Student: The target is THO complex subunit 6 homolog from Arachnida, possibly a single domain: MDILKQYYTTVFAQEFSPCGKYLAAGNNYGKIAVFNISSFFIGDDTIQLEESRHPMYKFTAHNSSIYALASTDKFLISGGIGNICGWSWNDIKKKEAKVLWKFTITQGESLTKPEVNSMIINPKNGQMLLYAGCGDNKIYVWDLEHGSLLLVKI

The starting nanobody is: QVQLQESGGGLVQAGGSLRLSCAASGSVRSIWSAGWYRQAPGKQRELVAHSSFSGSTKYADSVKGRFTISRDNAKNTVYLQMNSLKPEDTAVYYCNARVLLDDPDLKNYWGQGTQVTVSS

The two are predicted to dock like this:
Amino acid sequence: MDILKQYYTTVFAQEFSPCGKYLAAGNNYGKIAVFNISSFFIGDDTIQLEESRHPMYKFTAHNSSIYALASTDKFLISGGIGNICGWSWNDIKKKEAKVLWKFTITQGESLTKPEVNSMIINPKNGQMLLYAGCGDNKIYVWDLEHGSLLLVKI
Amino acid sequence: QVQLQESGGGLVQAGGSLRLSCAASGSVRSIWSAGWYRQAPGKQRELVAHSSFSGSTKYADSVKGRFTISRDNAKNTVYLQMNSLKPEDTAVYYCNARVLLDDPDLKNYWGQGTQVTVSS
């Protein structure tokens, strides 16, 4: 076991669950830690505070750093190198996360897979659009309702 | 390998009904979104009906009220119920689906098409 990895973990991305009770944090080793933060919003006692200091659940989402997370009512969405993964919030709450779906970022002319540096969800008029800013200086836009790449800018 | 197989096409008199089916087979976990397109001779392929991930539906104006898209997620099958058929509905109907594979990638597939002929 590499004990030094335990001390050099860096959180790059955070995202709340839709209900506001959970906080997901992605780190430089591709892991997501999920915290139950419900106790932060009531008068604390020591037991409640101690329980909320530790993740309720951790899982590996990518083999690379996670720089971006996004959320919908149904999904936690994480960005890695060359792909974007979707996870069910219901599975996460049961501590049974498994990748539910994946978008691959591959251009026919690209020889390298770009990292996902940022993500935003823009719900417009019944469309759920995922915008991903990537290391190849492009913005990828997916239509989550159709599961398809809509456009690529610059 | 994923294949989309259409069935249910054929010859029908104007005013009649047909139900098209599109079954996804192979290493398929589920259908994410799917639609029916049609192409008449000498014309471009056009969207007829689409069912999104959330179950939202969209129809071409020419078929609204007459056609209904639905799906059976347990069977990985998409249906198009076509009522009050008109000669103008004569075309080859194609299934298009965004499919979630066993290695959870999303891929787009087309069926080979099924002929619908509406006689006057």

How does it sit?

Tutor: Numbering sequentially along each chain, binder W32 in CDR1 rests against target F75, W101, H146 and G147. CDR2 hydrogen-bonds to target E145 and H146, while CDR3 pairs backbones with the strand at target K102. The structures and outcomes here all come from computation, not measurement.

Student: What does the first trial, S52N+D105Y, do?

Tutor: Predicted affinity falls sharply. Binder S52 hydrogen-bonds to target E145, and binder D105 to target T104. The variant has no reliable pose, so the contacts cannot separate the edits.

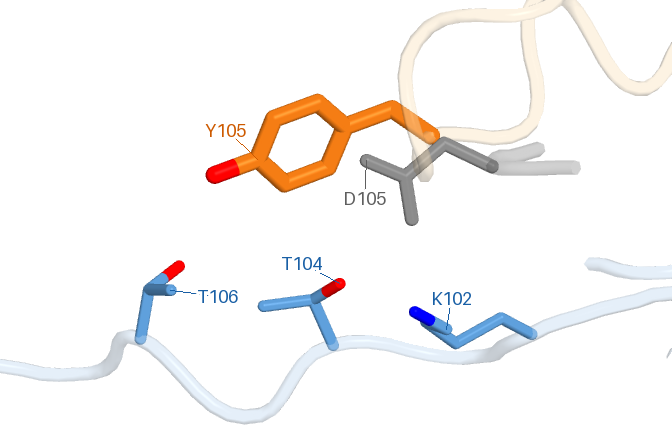
D105Y near target K102, T104 and T106, with the old side chain gray, the new orange and target residues blue. Only one of the repeated predictions is pictured each time, with dashes for its possible hydrogen bonds; the text goes by what most predictions agree on, which may be fewer bonds.

Student: And W32M+H50S?

Tutor: It is far less likely to bind, by the model, and its placement is uncertain. The edits remove the broad tryptophan ring and the histidine that hydrogen-bonds to target H146. Either loss could matter.

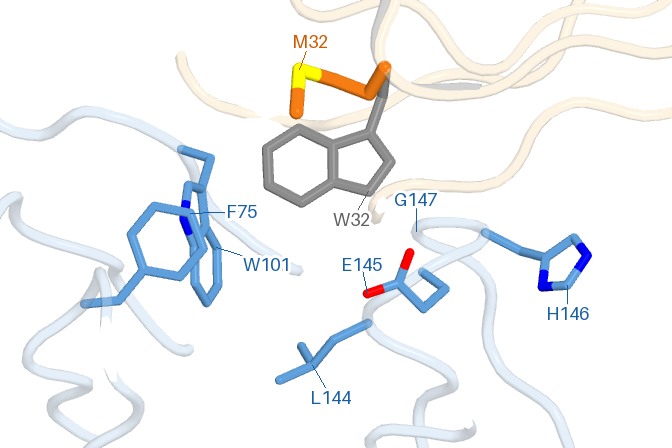
W32M laid onto the earlier pose, near target F75, W101 and H146.

Student: What about F53Y+S54N?

Tutor: Predicted affinity decreases steeply, leaving no trustworthy pose. Binder F53 lies against target F75 and E145, and binder S54 hydrogen-bonds to E145. Both replacements are larger and may crowd that loop.

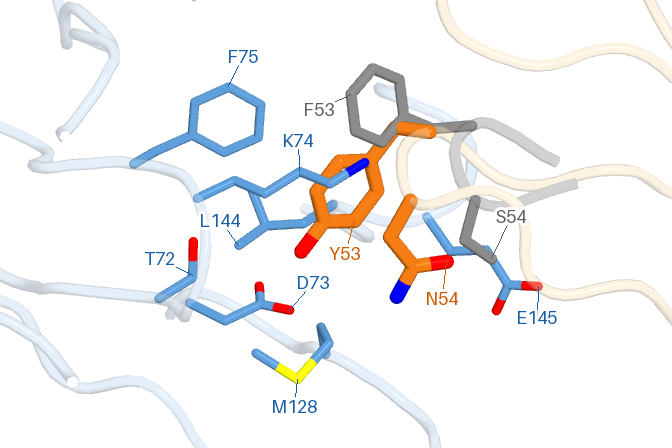
F53Y+S54N near target K74, F75 and E145.

Student: How does W32Y+P104A fare?

Tutor: Predicted affinity rises, and this becomes the template. Tyrosine keeps an aromatic ring against target W101, H146 and G147 and a hydrogen bond to the L144 backbone, trading contact with F75 for L144. Alanine preserves proline's contacts, although binder H50 loses its hydrogen bond. Neither edit can be credited alone.

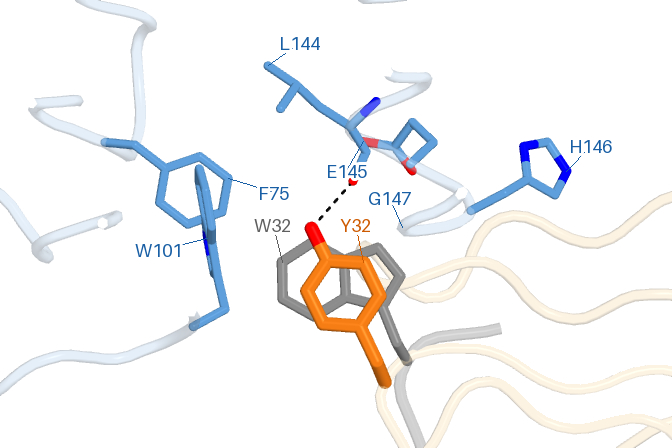
W32Y near target F75, W101, L144 and H146.

Student: Next, H50L+L100F?

Tutor: By the model, binding is much less likely, with no dependable pose. Leucine would replace a polar ring beside target H146, and phenylalanine may be too bulky against target W101.

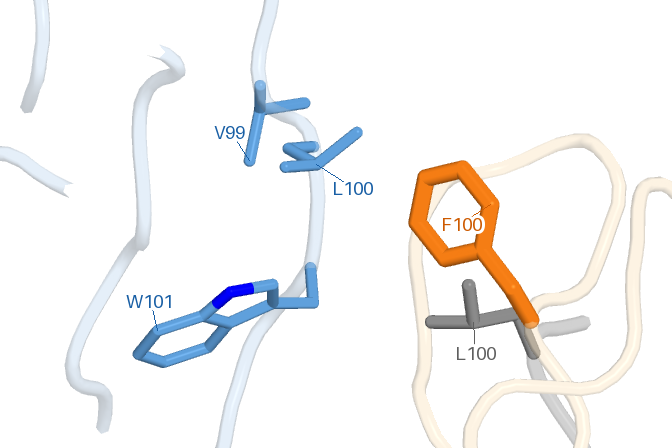
L100F near target V99, L100 and W101.

Student: And F53S+R98N?

Tutor: Predicted affinity increases, giving a new template. Serine gives up packing on target F75 but keeps the backbone pairing with E145 and adds a hydrogen bond there. Asparagine bonds to the target H146 backbone. These short polar groups may make up for contacts lost, including binder A104's with target W101.

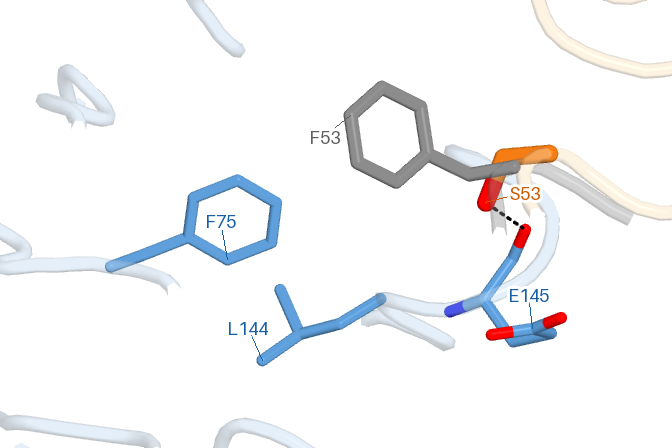
F53S near target F75, L144 and E145.

Student: What does L100I+D103N do?

Tutor: It is more likely to bind, by the model, and both edits carry forward. Isoleucine meets target W101 as leucine does, and binder residue 103 still only grazes target K102. Binder R29 regains a hydrogen bond to the target V99 backbone, but the contacts explain little else.

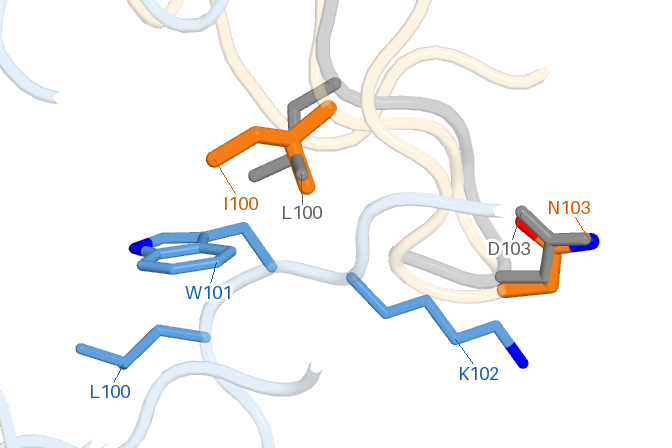
L100I+D103N near target L100, W101 and K102.

Student: How about N98S+L106E?

Tutor: Predicted affinity falls. Serine keeps the bond to the target H146 backbone. Glutamate keeps the backbone pairing with target K102 but shifts from W101 to F103, and a charge may sit poorly among these rings.

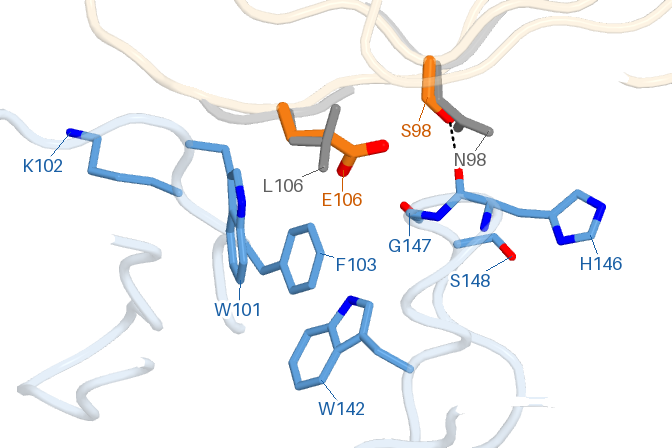
N98S+L106E near target W101, F103 and H146.

Student: And S33N+S53M?

Tutor: The model finds it far less likely to bind. Asparagine retains serine's contacts with target H146, while methionine trades a hydrogen bond for packing on target F75 and E145. Those changes do not explain so large a drop.

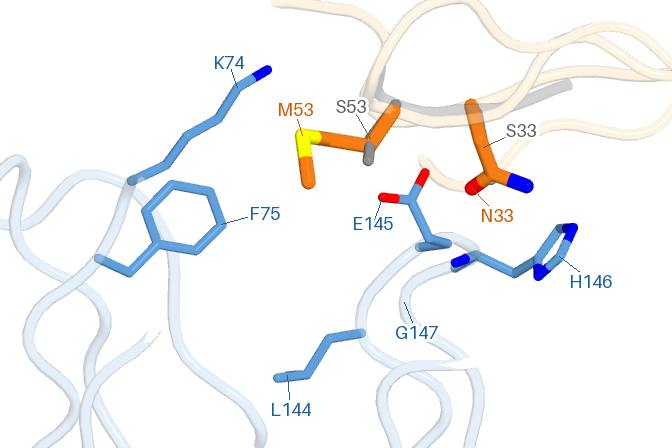
S33N+S53M near target F75, E145 and H146.

Student: What happens with S53V+D102P+L106I?

Tutor: Predicted affinity rises, so the template takes all three. Valine restores packing on target F75, and its backbone bonds to K74. Isoleucine nestles against target W101 and F103, though the backbone bond to K102 goes. Binder residue 102 has no lasting contact before or after. Binder Y32 and H50 also recover contacts, so the overall fit may be closer.

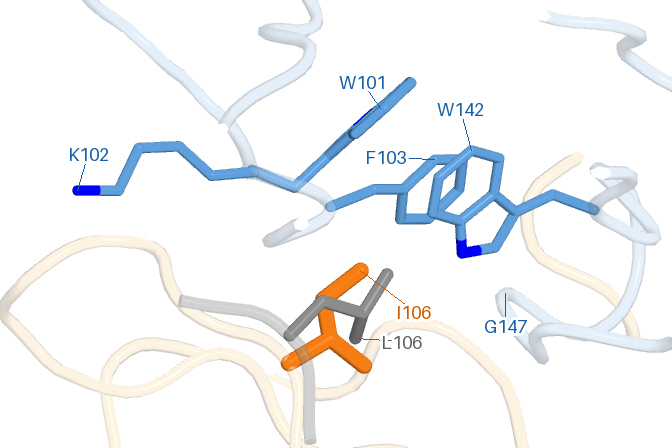
L106I near target W101, K102 and F103.

Student: Next, Y32D+V53I+D105E?

Tutor: Predicted affinity falls a long way, and no convincing pose emerges. Aspartate replaces the ring against target W101 and H146 with a charge, plausibly the harshest change. The other edits enlarge the binder's side chains at target F75 and at its salt bridge with target K102.

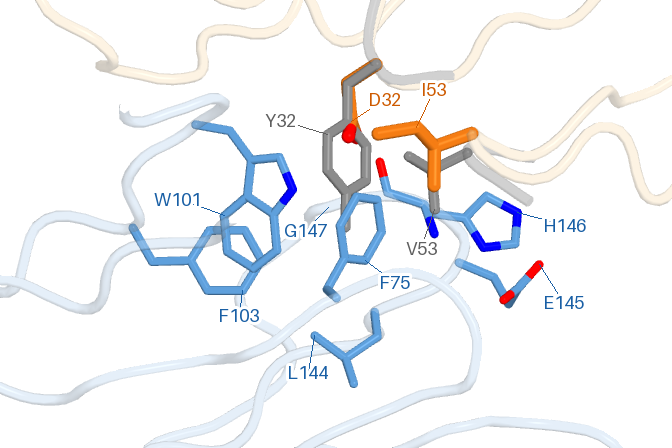
Y32D+V53I laid onto the earlier pose, near target F75, W101 and H146.

Student: And Y32V+S54P?

Tutor: Binding becomes far less likely, by the model, and the pose is unresolved. Valine lacks tyrosine's reach and hydroxyl, while proline cannot supply serine's hydrogen bond to target E145.

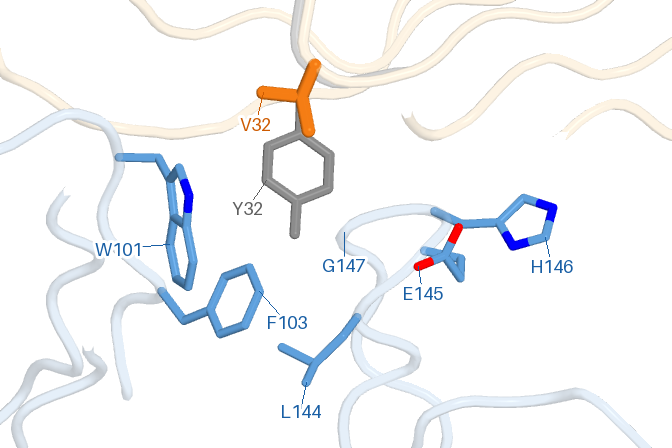
Y32V laid onto the earlier pose, near target W101, L144 and H146.

Student: What about S33T+I106W?

Tutor: There is a large decrease in predicted affinity. Threonine keeps serine's contacts, and tryptophan reaches further, to target L144 and G147. However, binder Y32 and H50 lose interactions with target H146, and binder V53 leaves target F75. The added bulk may push neighbors aside.

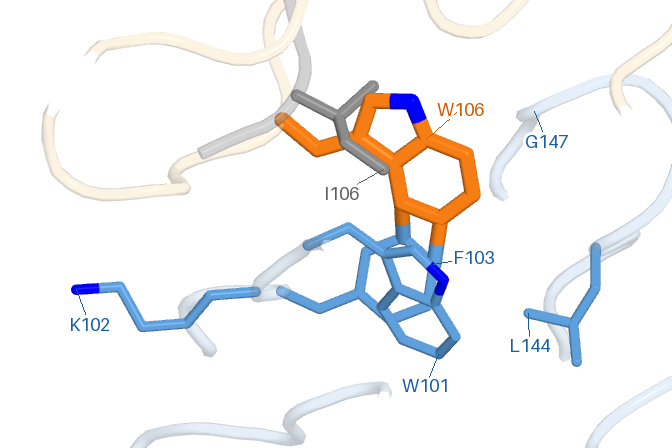
I106W near target W101, F103, L144 and G147.

Student: How does S33K+A104D+D105F do?

Tutor: Predicted affinity falls heavily. Lysine loses the bond to the target H146 backbone, and aspartate loses contact with W101. Phenylalanine spreads over target N83 and K102 to T104, but forfeits the salt bridge and hydrogen bond. Any of these could contribute.

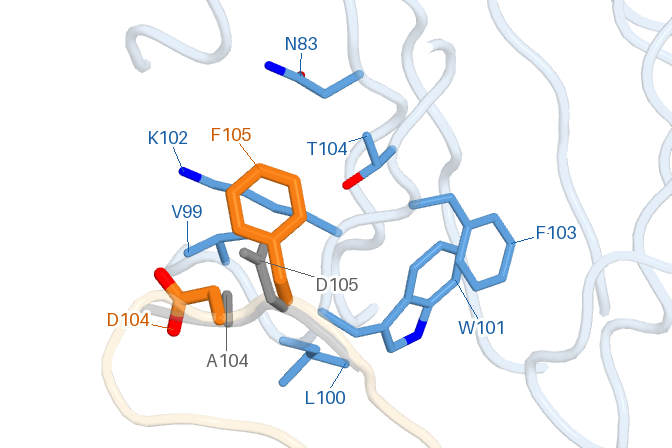
A104D+D105F near target N83, W101, K102 and T104.

Student: And Y32V+N98L?

Tutor: It is much less likely to bind, by the model, with no settled placement. The ring goes again, and leucine's side chain cannot replace asparagine's hydrogen bonds to target H146 and S148.

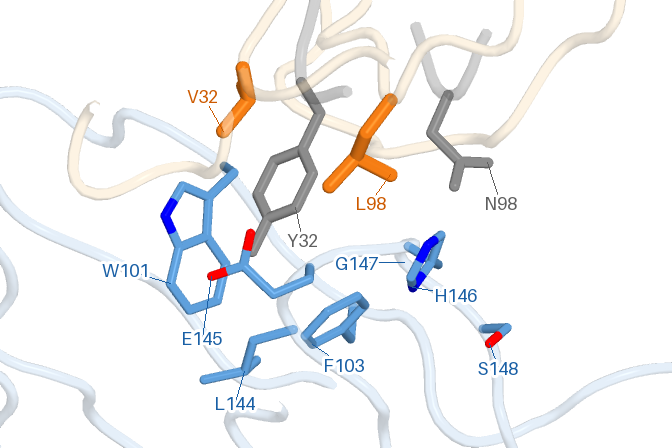
Y32V+N98L laid onto the earlier pose, near target W101, H146 and S148.

Student: What does V53L+D105Y do?

Tutor: Predicted affinity is essentially unchanged, and the template stays. Leucine still covers target F75 but loses the bond to K74. Tyrosine exchanges aspartate's salt bridge and T104 bond for wider packing and a hydrogen bond to target N83. Its tolerance here points to S52N as the first trial's problem, though the backgrounds differ.

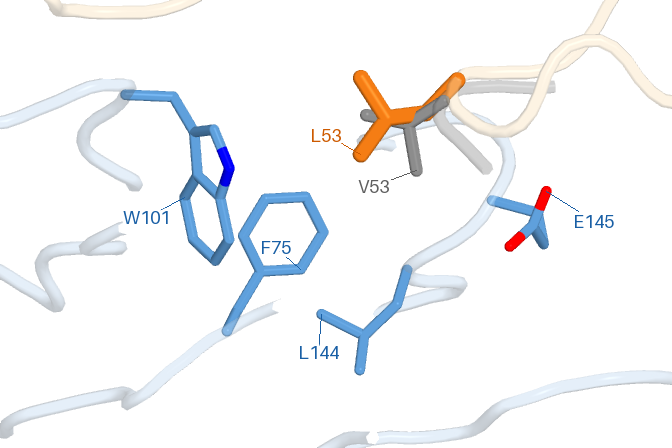
V53L near target F75, L144 and E145.

Student: Which design is best overall?

Tutor: The template carrying W32Y+F53V+R98N+L100I+D102P+D103N+P104A+L106I, relative to the start. Its predicted affinity is far higher and its modelled interface is confident: QVQLQESGGGLVQAGGSLRLSCAASGSVRSIYSAGWYRQAPGKQRELVAHSSVSGSTKYADSVKGRFTISRDNAKNTVYLQMNSLKPEDTAVYYCNANVILPNADIKNYWGQGTQVTVSS

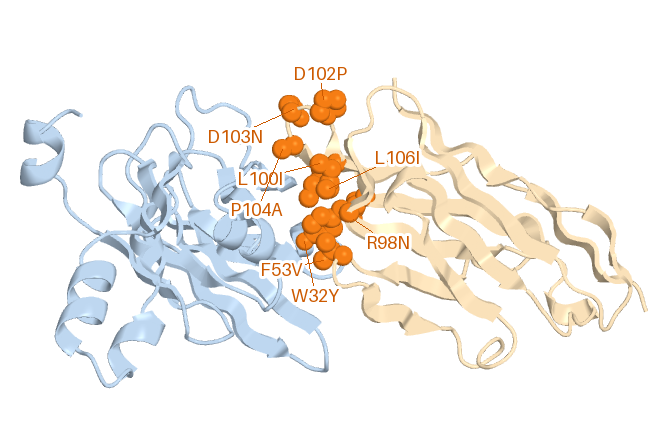
The final complex, target pale blue and binder pale orange, with side chains that differ from the start as orange spheres.

Student: So what does this target want from a binder?

Tutor: The predictions favor an aromatic residue at binder position 32, here tyrosine, against target W101 and L144 to G147. Around target E145 and H146, they favor hydrogen-bonding side chains: binder S33, H50, S52, S54 and N98. Compact hydrophobic residues suit the target's rings, with binder V53 on F75, I100 and A104 on W101, and I106 on W101 and F103. Binder A104 also pairs backbones with target K102, where binder D105 forms a salt bridge that appears replaceable.

Edits always come in combination, so single-position lessons are inferences. The predictions argue against losing the ring at binder position 32, enlarging S33, replacing H50, S52 or S54, and putting a charge or a very bulky ring at 106.